# Shaping an antibody against a CsbD-like domain

A tyrosine sits in a loop just ahead of a helix on our target, a CsbD-like domain-containing protein from Chloroflexota. The starting antibody Fv meets that loop with its light chain and the helix mainly with its heavy chain. Every complex here is modelled, so the outcomes are predictions too.

Target sequence: MDPTKDILQGKWPELKGQVQQKWGKLTDEDIARLSGKAEEFANLLQQRYRYGRVEADMEIRNWLRHPGKERAKA

Starting design: VH: QVQLVQSGAEVKKPGASVKVSCKVSGYTFDGYFIHWVRQAPGKGLEWMGGFFLGFDKAIYAQKFQGRVTMTEDTSTDTAYMELSSLRSEDTAVYYCATRVLGPEGGPTLVPWGQGTLVTVSS VL: QSVVTQPPSVSAAPGQKVTISCSGSSSNIGRGYVSWYQQLPGTAPKLLIYDDNKRPSGIPDRFSGSKSGTSATLGITGLQTGDEADYYCGTLDRTYDGFVFGGGTKLTVL

Modelled complex:
């Protein structure tokens, strides 16, 4: 069982606003189409950010563990 | 800033195993993906795989599948790469590197550890 | 034999410009972001370019990156003897969800 998927679905209205701050390439339309399902979100990240599938899944899981935290600079 | 400090050089015989460590320090929250990359003398960089710290999840390059194991010790923020059934052609410098996503979202390898020389000889 | 290829070597005089190519396929360069790494003799690789064409802080603007189709290019202008190094491109390969490096290019500044 992956409790991070339950968190995403359960808290989607609250988390939705943070998504665009972290992933600025996602448009308002992109985000409006998301229902809080991790698979949909991973597919969108693959499309807009050219992630691999495992990479997209792990980025979402990591974000849900540490929402709002900034990544190390390039 | 994040730093990666690797274990020291090793000399091994063919058929043995080696386990290289990579301690992550200077930045305390996780989210790291640790790449393992090796470079034989005079040769290019070869990606071996990587490990998601905190998730116990590895991705192995197909060439190394079956011989490589990547693990972590979360209590010490240390990643490990173990390569078994060593041959002379496994003589290389082994690097760890973190993955950072750029503003466009592409993966990068920065920073890099200092490298660990593994020499396989009889 | 990398699935992403680079010329084995290039050379140019100090002050001149050189380009280094990185050729792949639709499963890697064609769909992924390209990064470039400089490796000075005896040192670990260093990130030079990310996201096809972005420079991290501290990298001078005489280093540039570009991509077209399944090929990427690193450009270096105003060559200095300190630019002698090996240069690698890298990208995600979508078929295997894994990272791949180009074969590397040795730059000699003559």
């Amino acid at each position: 069982m992956d409790p991070t998927k339950d968190i995403l679905q359960g808290k989607w209205p609250e988390l939705k606003g943070q998504v665009q701050q972290k992933w600025g390439k996602l448009t308002d339309e992109d985000i409006a189409r998301l229902s809080g399902k991790a698979e949909e979100f991973a597919n969108l990240l693959q499309q807009r950010y050219r992630y691999g599938r495992v990479e997209a899944d792990m980025e979402i899981r990591n974000w849900l563990r540490h929402p709002g935290k900034e990544r190390a600079k390039a | 800033q994040v730093q990666l400090v690797q274990s020291g050089a090793e000399v091994k015989k063919p058929g043995a195993s080696v386990k290289v460590s990579c301690k992550v320090s200077g930045y305390t929250f996780d989210g790291y993906f640790i790449h393992w990359v090796r470079q034989a003398p005079g040769k290019g960089l070869e990606w071996m795989g990587g490990f998601f710290l905190g998730f116990d999840k590895a991705i192995y390059a197909q060439k190394f599948q079956g011989r490589v194991t990547m693990t972590e010790d979360t209590s010490t923020d240390t990643a490990y790469m173990e390569l078994s059934s060593l041959r002379s052609e496994d003589t290389a410098v082994y690097y760890c590197a973190t993955r950072v996503l750029g503003p466009e979202g592409g993966p990068t390898l920065v920073p890099w550890g200092q490298g660990t020389l593994v020499t396989v000889s009889s | 034999q990398s699935v992403v290829t680079q010329p084995p070597s290039v050379s140019a005089a100090p002050g001149q410009k050189v380009t280094i190519s990185c050729s792949g396929s639709s499963s890697n360069i064609g769909r992924g972001y390209v990064s470039w790494y400089q490796q000075l003799p005896g040192t670990a690789p260093k990130l030079l370019i990310y996201d096809d064409n972005k420079r991290p802080s501290g990298i001078p603007d005489r280093f540039s990156g570009s991509k077209s189709g399944t090929s990427a290019t690193l450009g270096i202008t105003g060559l200095q003897t300190g630019d002698e190094a090996d240069y690698y491109c890298g990208t995600l390969d979508r078929t295997y969800d894994g990272f791949v490096f180009g074969g590397g290019t040795k730059l000699t500044v003559l």

Numbering is sequential along each chain. Each variant is made from, and compared with, the best design so far, called the template.

## The heavy-chain loops and the rim of the site

What does heavy-chain G105->S do in CDR-H3?

Result: The variant is superior by the score and becomes the template. Glycine only grazed target Y49 and Y51, serine makes no steady contact, and light-chain D97 loses its contacts with target G52, R53 and V54. The contacts do not explain the gain, though serine may restrain a flexible loop.

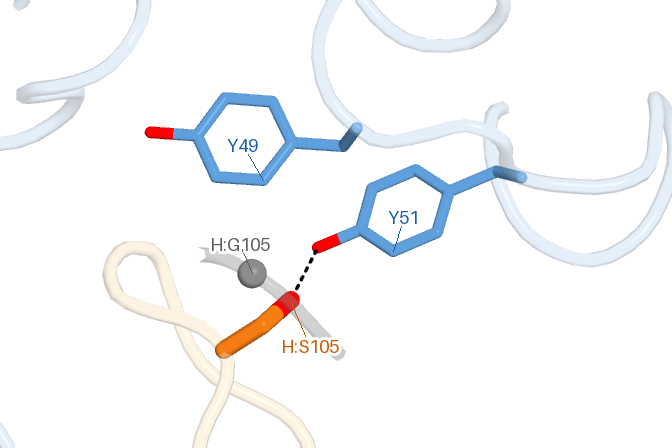
Heavy-chain G105->S near target Y49 and Y51, with the old side chain gray, the new one orange and target residues blue. Only one of the repeated predictions is pictured each time, with dashes for its possible hydrogen bonds; a bond that most other predictions lack is treated as absent in the text.

How does the slightly bulkier pair, heavy-chain D30->E/S105->T, fare?

Result: It is inferior by the score and is dropped. In CDR-H1, aspartate brushed target N62, R65 and R71, whereas glutamate forms a backbone hydrogen bond to R71. Threonine, like serine, finds no steady partner. Heavy-chain F29 stops packing on target K69, which may be the cost, but neither substitution is isolated.

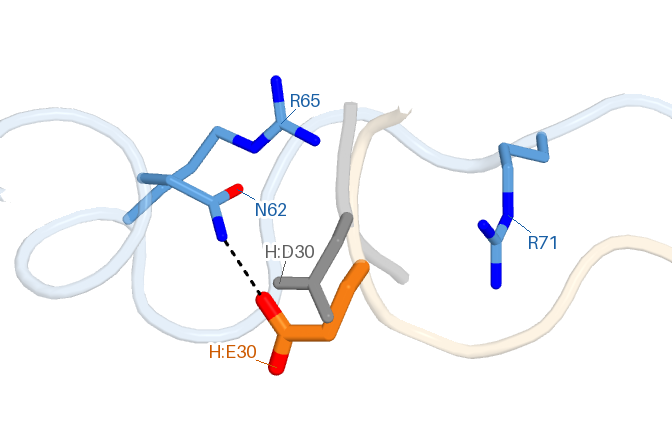
Heavy-chain D30->E with target N62, R65 and R71.

What follows from heavy-chain F52->M/light-chain R94->Q?

Result: By the score this is far inferior, and the template stays. The CDR-H2 phenylalanine lay against target V54, E55 and M58, while the CDR-L3 arginine only skimmed target Q46 and Y51. The variant cannot be placed reliably. Losing a rigid ring on a hydrophobic patch is a plausible cause, although the arginine may also matter.

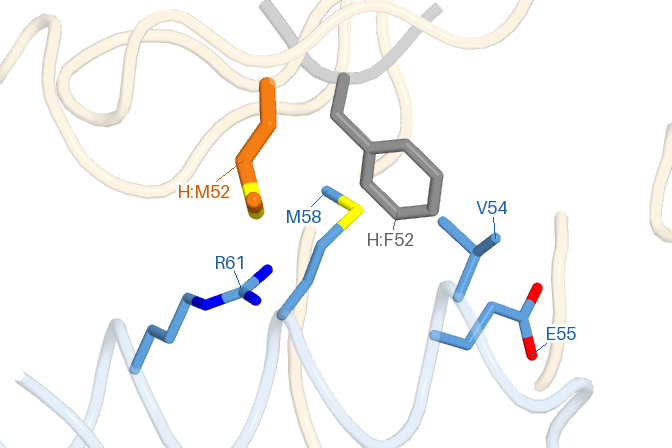
Heavy-chain F52->M with target V54, E55, M58 and R61.

Where does heavy-chain F29->P/G102->E lead?

Result: To a design far superior by the score, and both substitutions are carried forward. Phenylalanine rested on target K69; proline instead packs on target H66 and makes a backbone hydrogen bond to N62. Glutamate gives up glycine's backbone bond to target E59 and barely reaches R71 and A72.

Nearby, heavy-chain D30 gains a salt bridge with target K22, and heavy-chain Y32 packs on target M58 and bonds to its backbone. Heavy-chain L101 and P103 lose packing. Proline may set CDR-H1 in a useful shape, but the credit belongs to the pair.

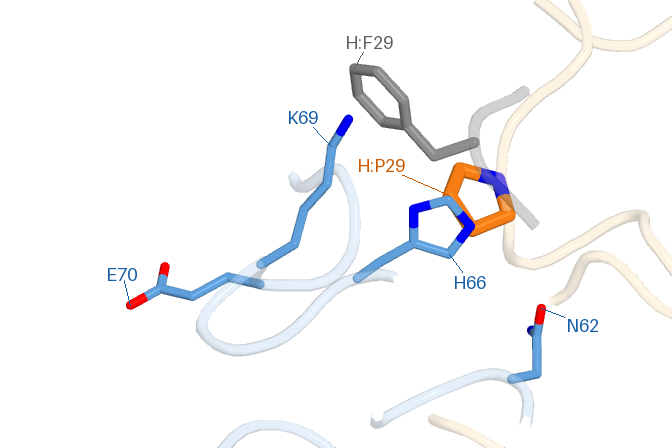
Heavy-chain F29->P with target N62, H66, K69 and E70.

## Around target K25 and R50

What happens with heavy-chain G106->R/light-chain D51->E?

Result: The score rates it far inferior, so it is set aside. Glycine lightly touched target Y49 and Y51, and arginine finds no lasting contact. The CDR-L2 glutamate keeps aspartate's salt bridge to target K25. Heavy-chain L101 gains a backbone bond to target K22, but heavy-chain P29 and D30 lose their new contacts. A large cation may sit poorly by this basic stretch, though either substitution could be responsible.

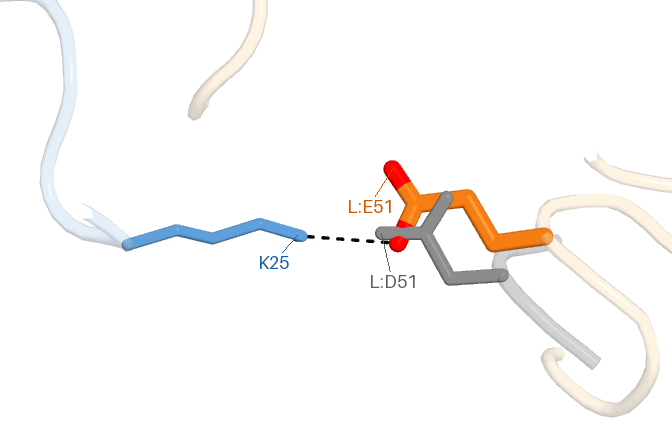
Light-chain D51->E with target K25.

What does light-chain Y33->F change in CDR-L1?

Result: The variant is about level by the score, and tyrosine stays. Phenylalanine preserves the packing on target K25, Y49 and R50 but cannot hydrogen-bond to the backbone of R48. Heavy-chain R99 also stops packing on target Y51. The hydroxyl appears dispensable.

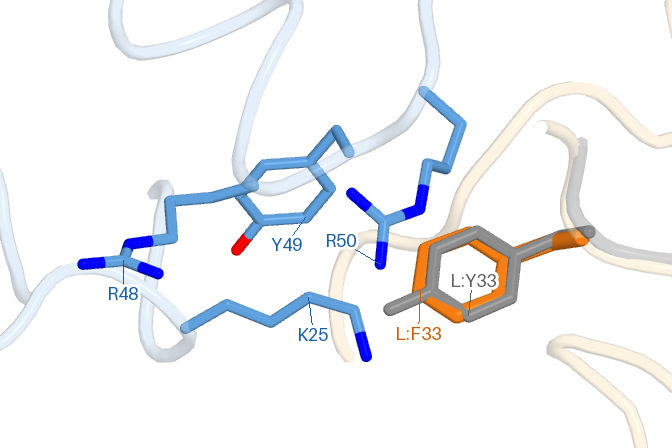
Light-chain Y33->F with target K25, R48, Y49 and R50.

And what of light-chain Y33->A?

Result: This one is inferior by the score and is not kept. Alanine packs only on target R50, giving up K25, Y49 and the bond to R48. Light-chain D51 and D52 gain salt bridges to target R50, while heavy-chain P29 and R99 lose packing. Read beside phenylalanine, this suggests that the ring matters, offering a broad surface to the target's tyrosine and long basic side chains.

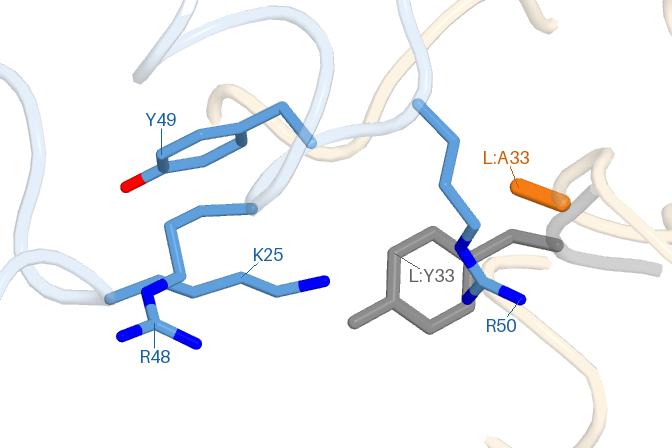
Light-chain Y33->A with target K25, R48, Y49 and R50.

## The helix face and target Y51

What is the effect of heavy-chain F55->Q in CDR-H2?

Result: The design is far inferior by the score, and the template stands. Phenylalanine spanned target M58, R61, N62 and R65; with glutamine, no dependable pose emerges. A polar amide probably cannot replace a ring lying against methionine and the hydrocarbon stems of arginines.

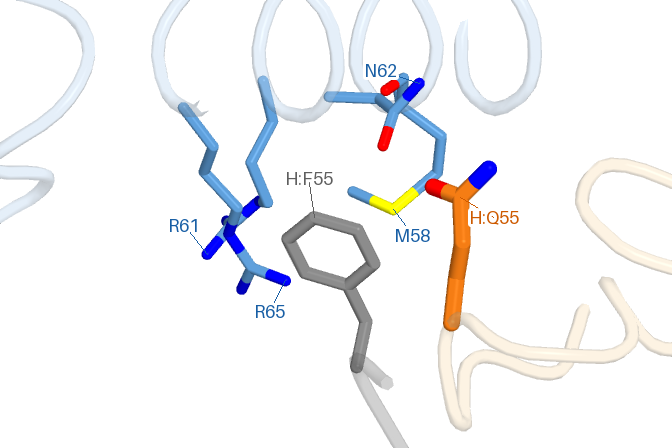
Heavy-chain F55->Q with target M58, R61, N62 and R65.

How does heavy-chain R99->S/light-chain L92->I compare?

Result: Far inferior by the score, it is discarded. Both original residues packed on target Y51, and the CDR-H3 arginine also formed a salt bridge with target E59. The variant's placement is too uncertain to read contacts from. Serine lacks arginine's reach and charge, and isoleucine branches closer to the backbone than leucine, so either could disturb the fit.

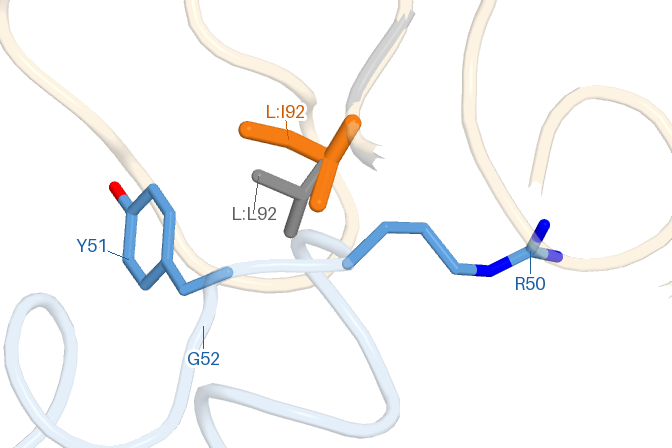
Light-chain L92->I, laid onto the template's pose, with target R50, Y51 and G52.

What comes of heavy-chain Y32->T/P107->M?

Result: The score marks this pair far inferior, and neither is kept. Tyrosine packed on target M58, E59 and N62 and hydrogen-bonded to the first two. Proline lay against target R50 and Y51. No convincing pose remains, perhaps because threonine is too short or methionine lets CDR-H3 loosen.

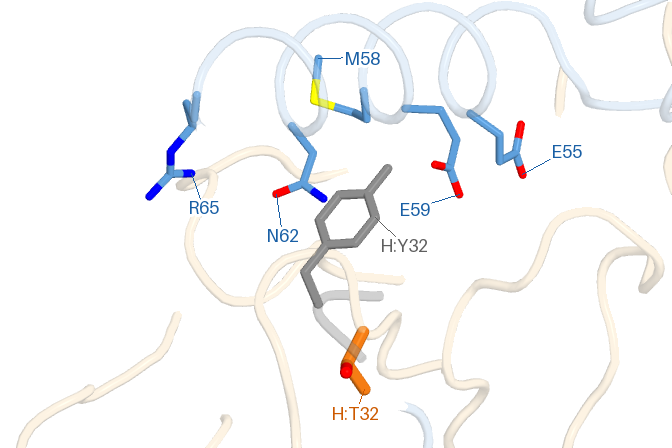
Heavy-chain Y32->T with target E55, M58, E59, N62 and R65.

## CDR-H3 and the neighbouring loops

What does heavy-chain E102->G/P103->M bring?

Result: The pair is superior by the score and forms the new template. Where glutamate grazed target R71 and A72, glycine makes backbone hydrogen bonds to E59 and A72. Proline had no steady contact; methionine packs on target A74 and bonds through its backbone to R71. Together they may let the loop lie along the target's tail.

CDR-H1 adjusts too. Heavy-chain D30 trades target K22 for K69 and N62, and heavy-chain G31 bonds to target N62, while heavy-chain P29 and Y32 lose their bonds to target N62 and M58, respectively.

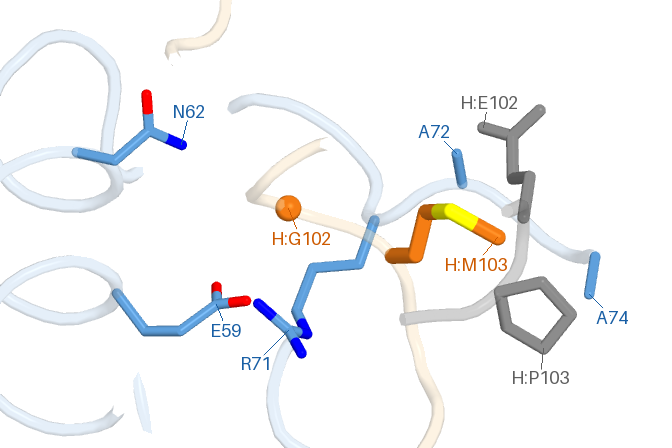
Heavy-chain E102->G/P103->M, the old binder laid onto the new pose, with target E59, N62, R71, A72 and A74.

What difference does heavy-chain D56->G/light-chain R31->A make?

Result: Essentially none by the score, so the template is retained. The CDR-H2 position has no steady contact with either residue, and the CDR-L1 position only brushes target R50 before and after. Both seem peripheral.

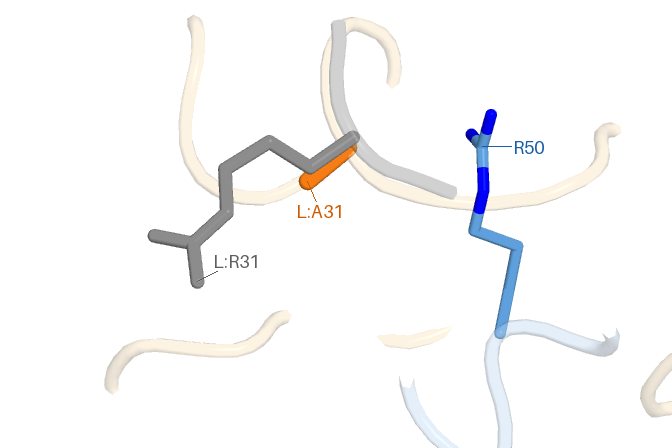
Light-chain R31->A with target R50.

How does heavy-chain G31->S turn out?

Result: The score leaves it roughly tied with the template, and glycine stays. A backbone hydrogen bond to target N62 gives way to a hydrogen bond to R65, apparently an even exchange.

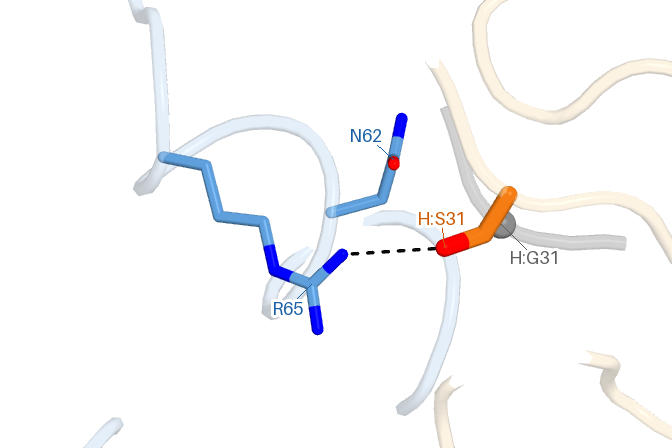
Heavy-chain G31->S with target N62 and R65.

What happens under heavy-chain R99->G/G102->A?

Result: This variant is far inferior by the score and is left behind. Arginine hydrogen-bonded to target Y51 and paired with E59, while glycine's backbone bonded to target E59 and A72. The complex no longer takes a reliable pose. Both variants lacking this arginine fare badly, which suggests it matters, but each carries another substitution.

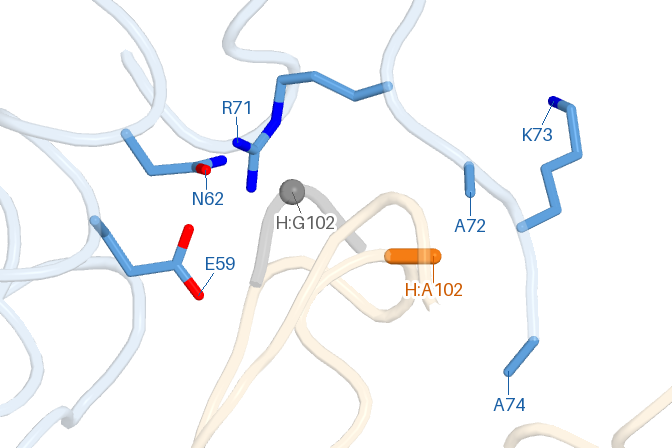
Heavy-chain G102->A, laid onto the template's pose, with target E59, N62, R71, A72, K73 and A74.

What does heavy-chain G102->D do alone?

Result: It proves far inferior by the score, and glycine remains. Aspartate keeps the backbone bond to target A72 and gains a salt bridge with K22, but loses the bond to E59. Heavy-chain D30 also lets go of target N62. Glutamate here belonged to an improving pair earlier, so acidity alone is an unlikely explanation. The loop's present arrangement may simply depend on glycine.

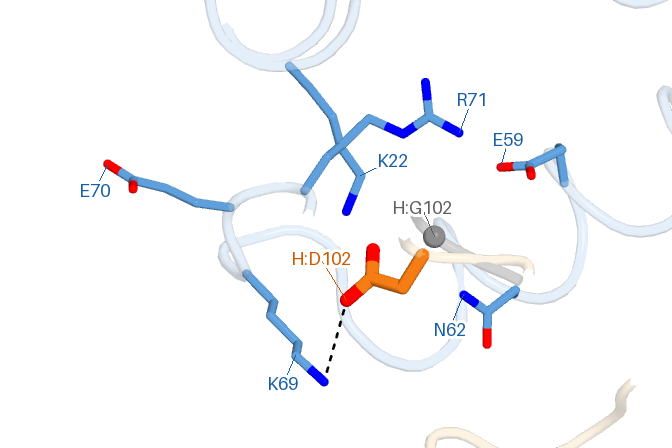
Heavy-chain G102->D with target K22, E59, N62, K69, E70 and R71.

## The whole interface

The best design carries heavy-chain F29->P/P103->M/G105->S. It is far superior to the start by the score, and its predicted interface is confident.

Final design: VH: QVQLVQSGAEVKKPGASVKVSCKVSGYTPDGYFIHWVRQAPGKGLEWMGGFFLGFDKAIYAQKFQGRVTMTEDTSTDTAYMELSSLRSEDTAVYYCATRVLGMESGPTLVPWGQGTLVTVSS VL: QSVVTQPPSVSAAPGQKVTISCSGSSSNIGRGYVSWYQQLPGTAPKLLIYDDNKRPSGIPDRFSGSKSGTSATLGITGLQTGDEADYYCGTLDRTYDGFVFGGGTKLTVL

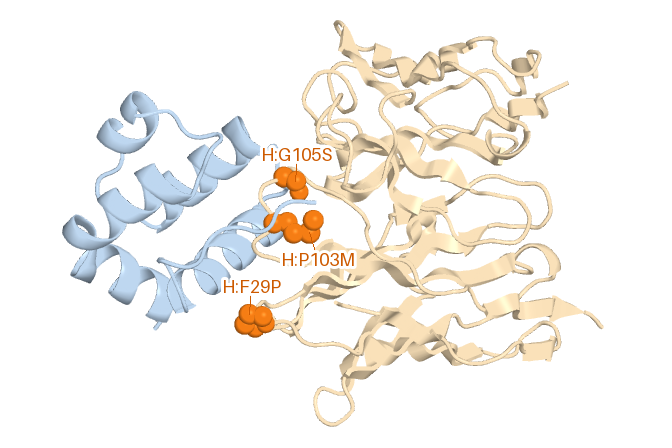
The final complex, target pale blue and binder pale orange, with side chains that differ from the start as orange spheres.

The predictions favor aromatic rings on the target helix: heavy-chain F55 on target M58 and R61, and probably heavy-chain F52 on target V54 and M58. They also favor a ring at light-chain 33, with or without a hydroxyl, against target K25, Y49 and R50. Target Y51 is met by heavy-chain P107, light-chain L92 and heavy-chain R99, whose long cationic side chain also reaches target E59, though none of these was changed alone.

Along the heavy chain, the models favor proline at 29, serine at 105, and glycine at 102 followed by methionine, whose backbones bond to the target's tail. Heavy-chain 31 and 56 and light-chain 31 appear tolerant. The predictions argue against giving up the rings, shortening heavy-chain R99, or accepting a new salt bridge at the expense of existing packing and backbone bonds.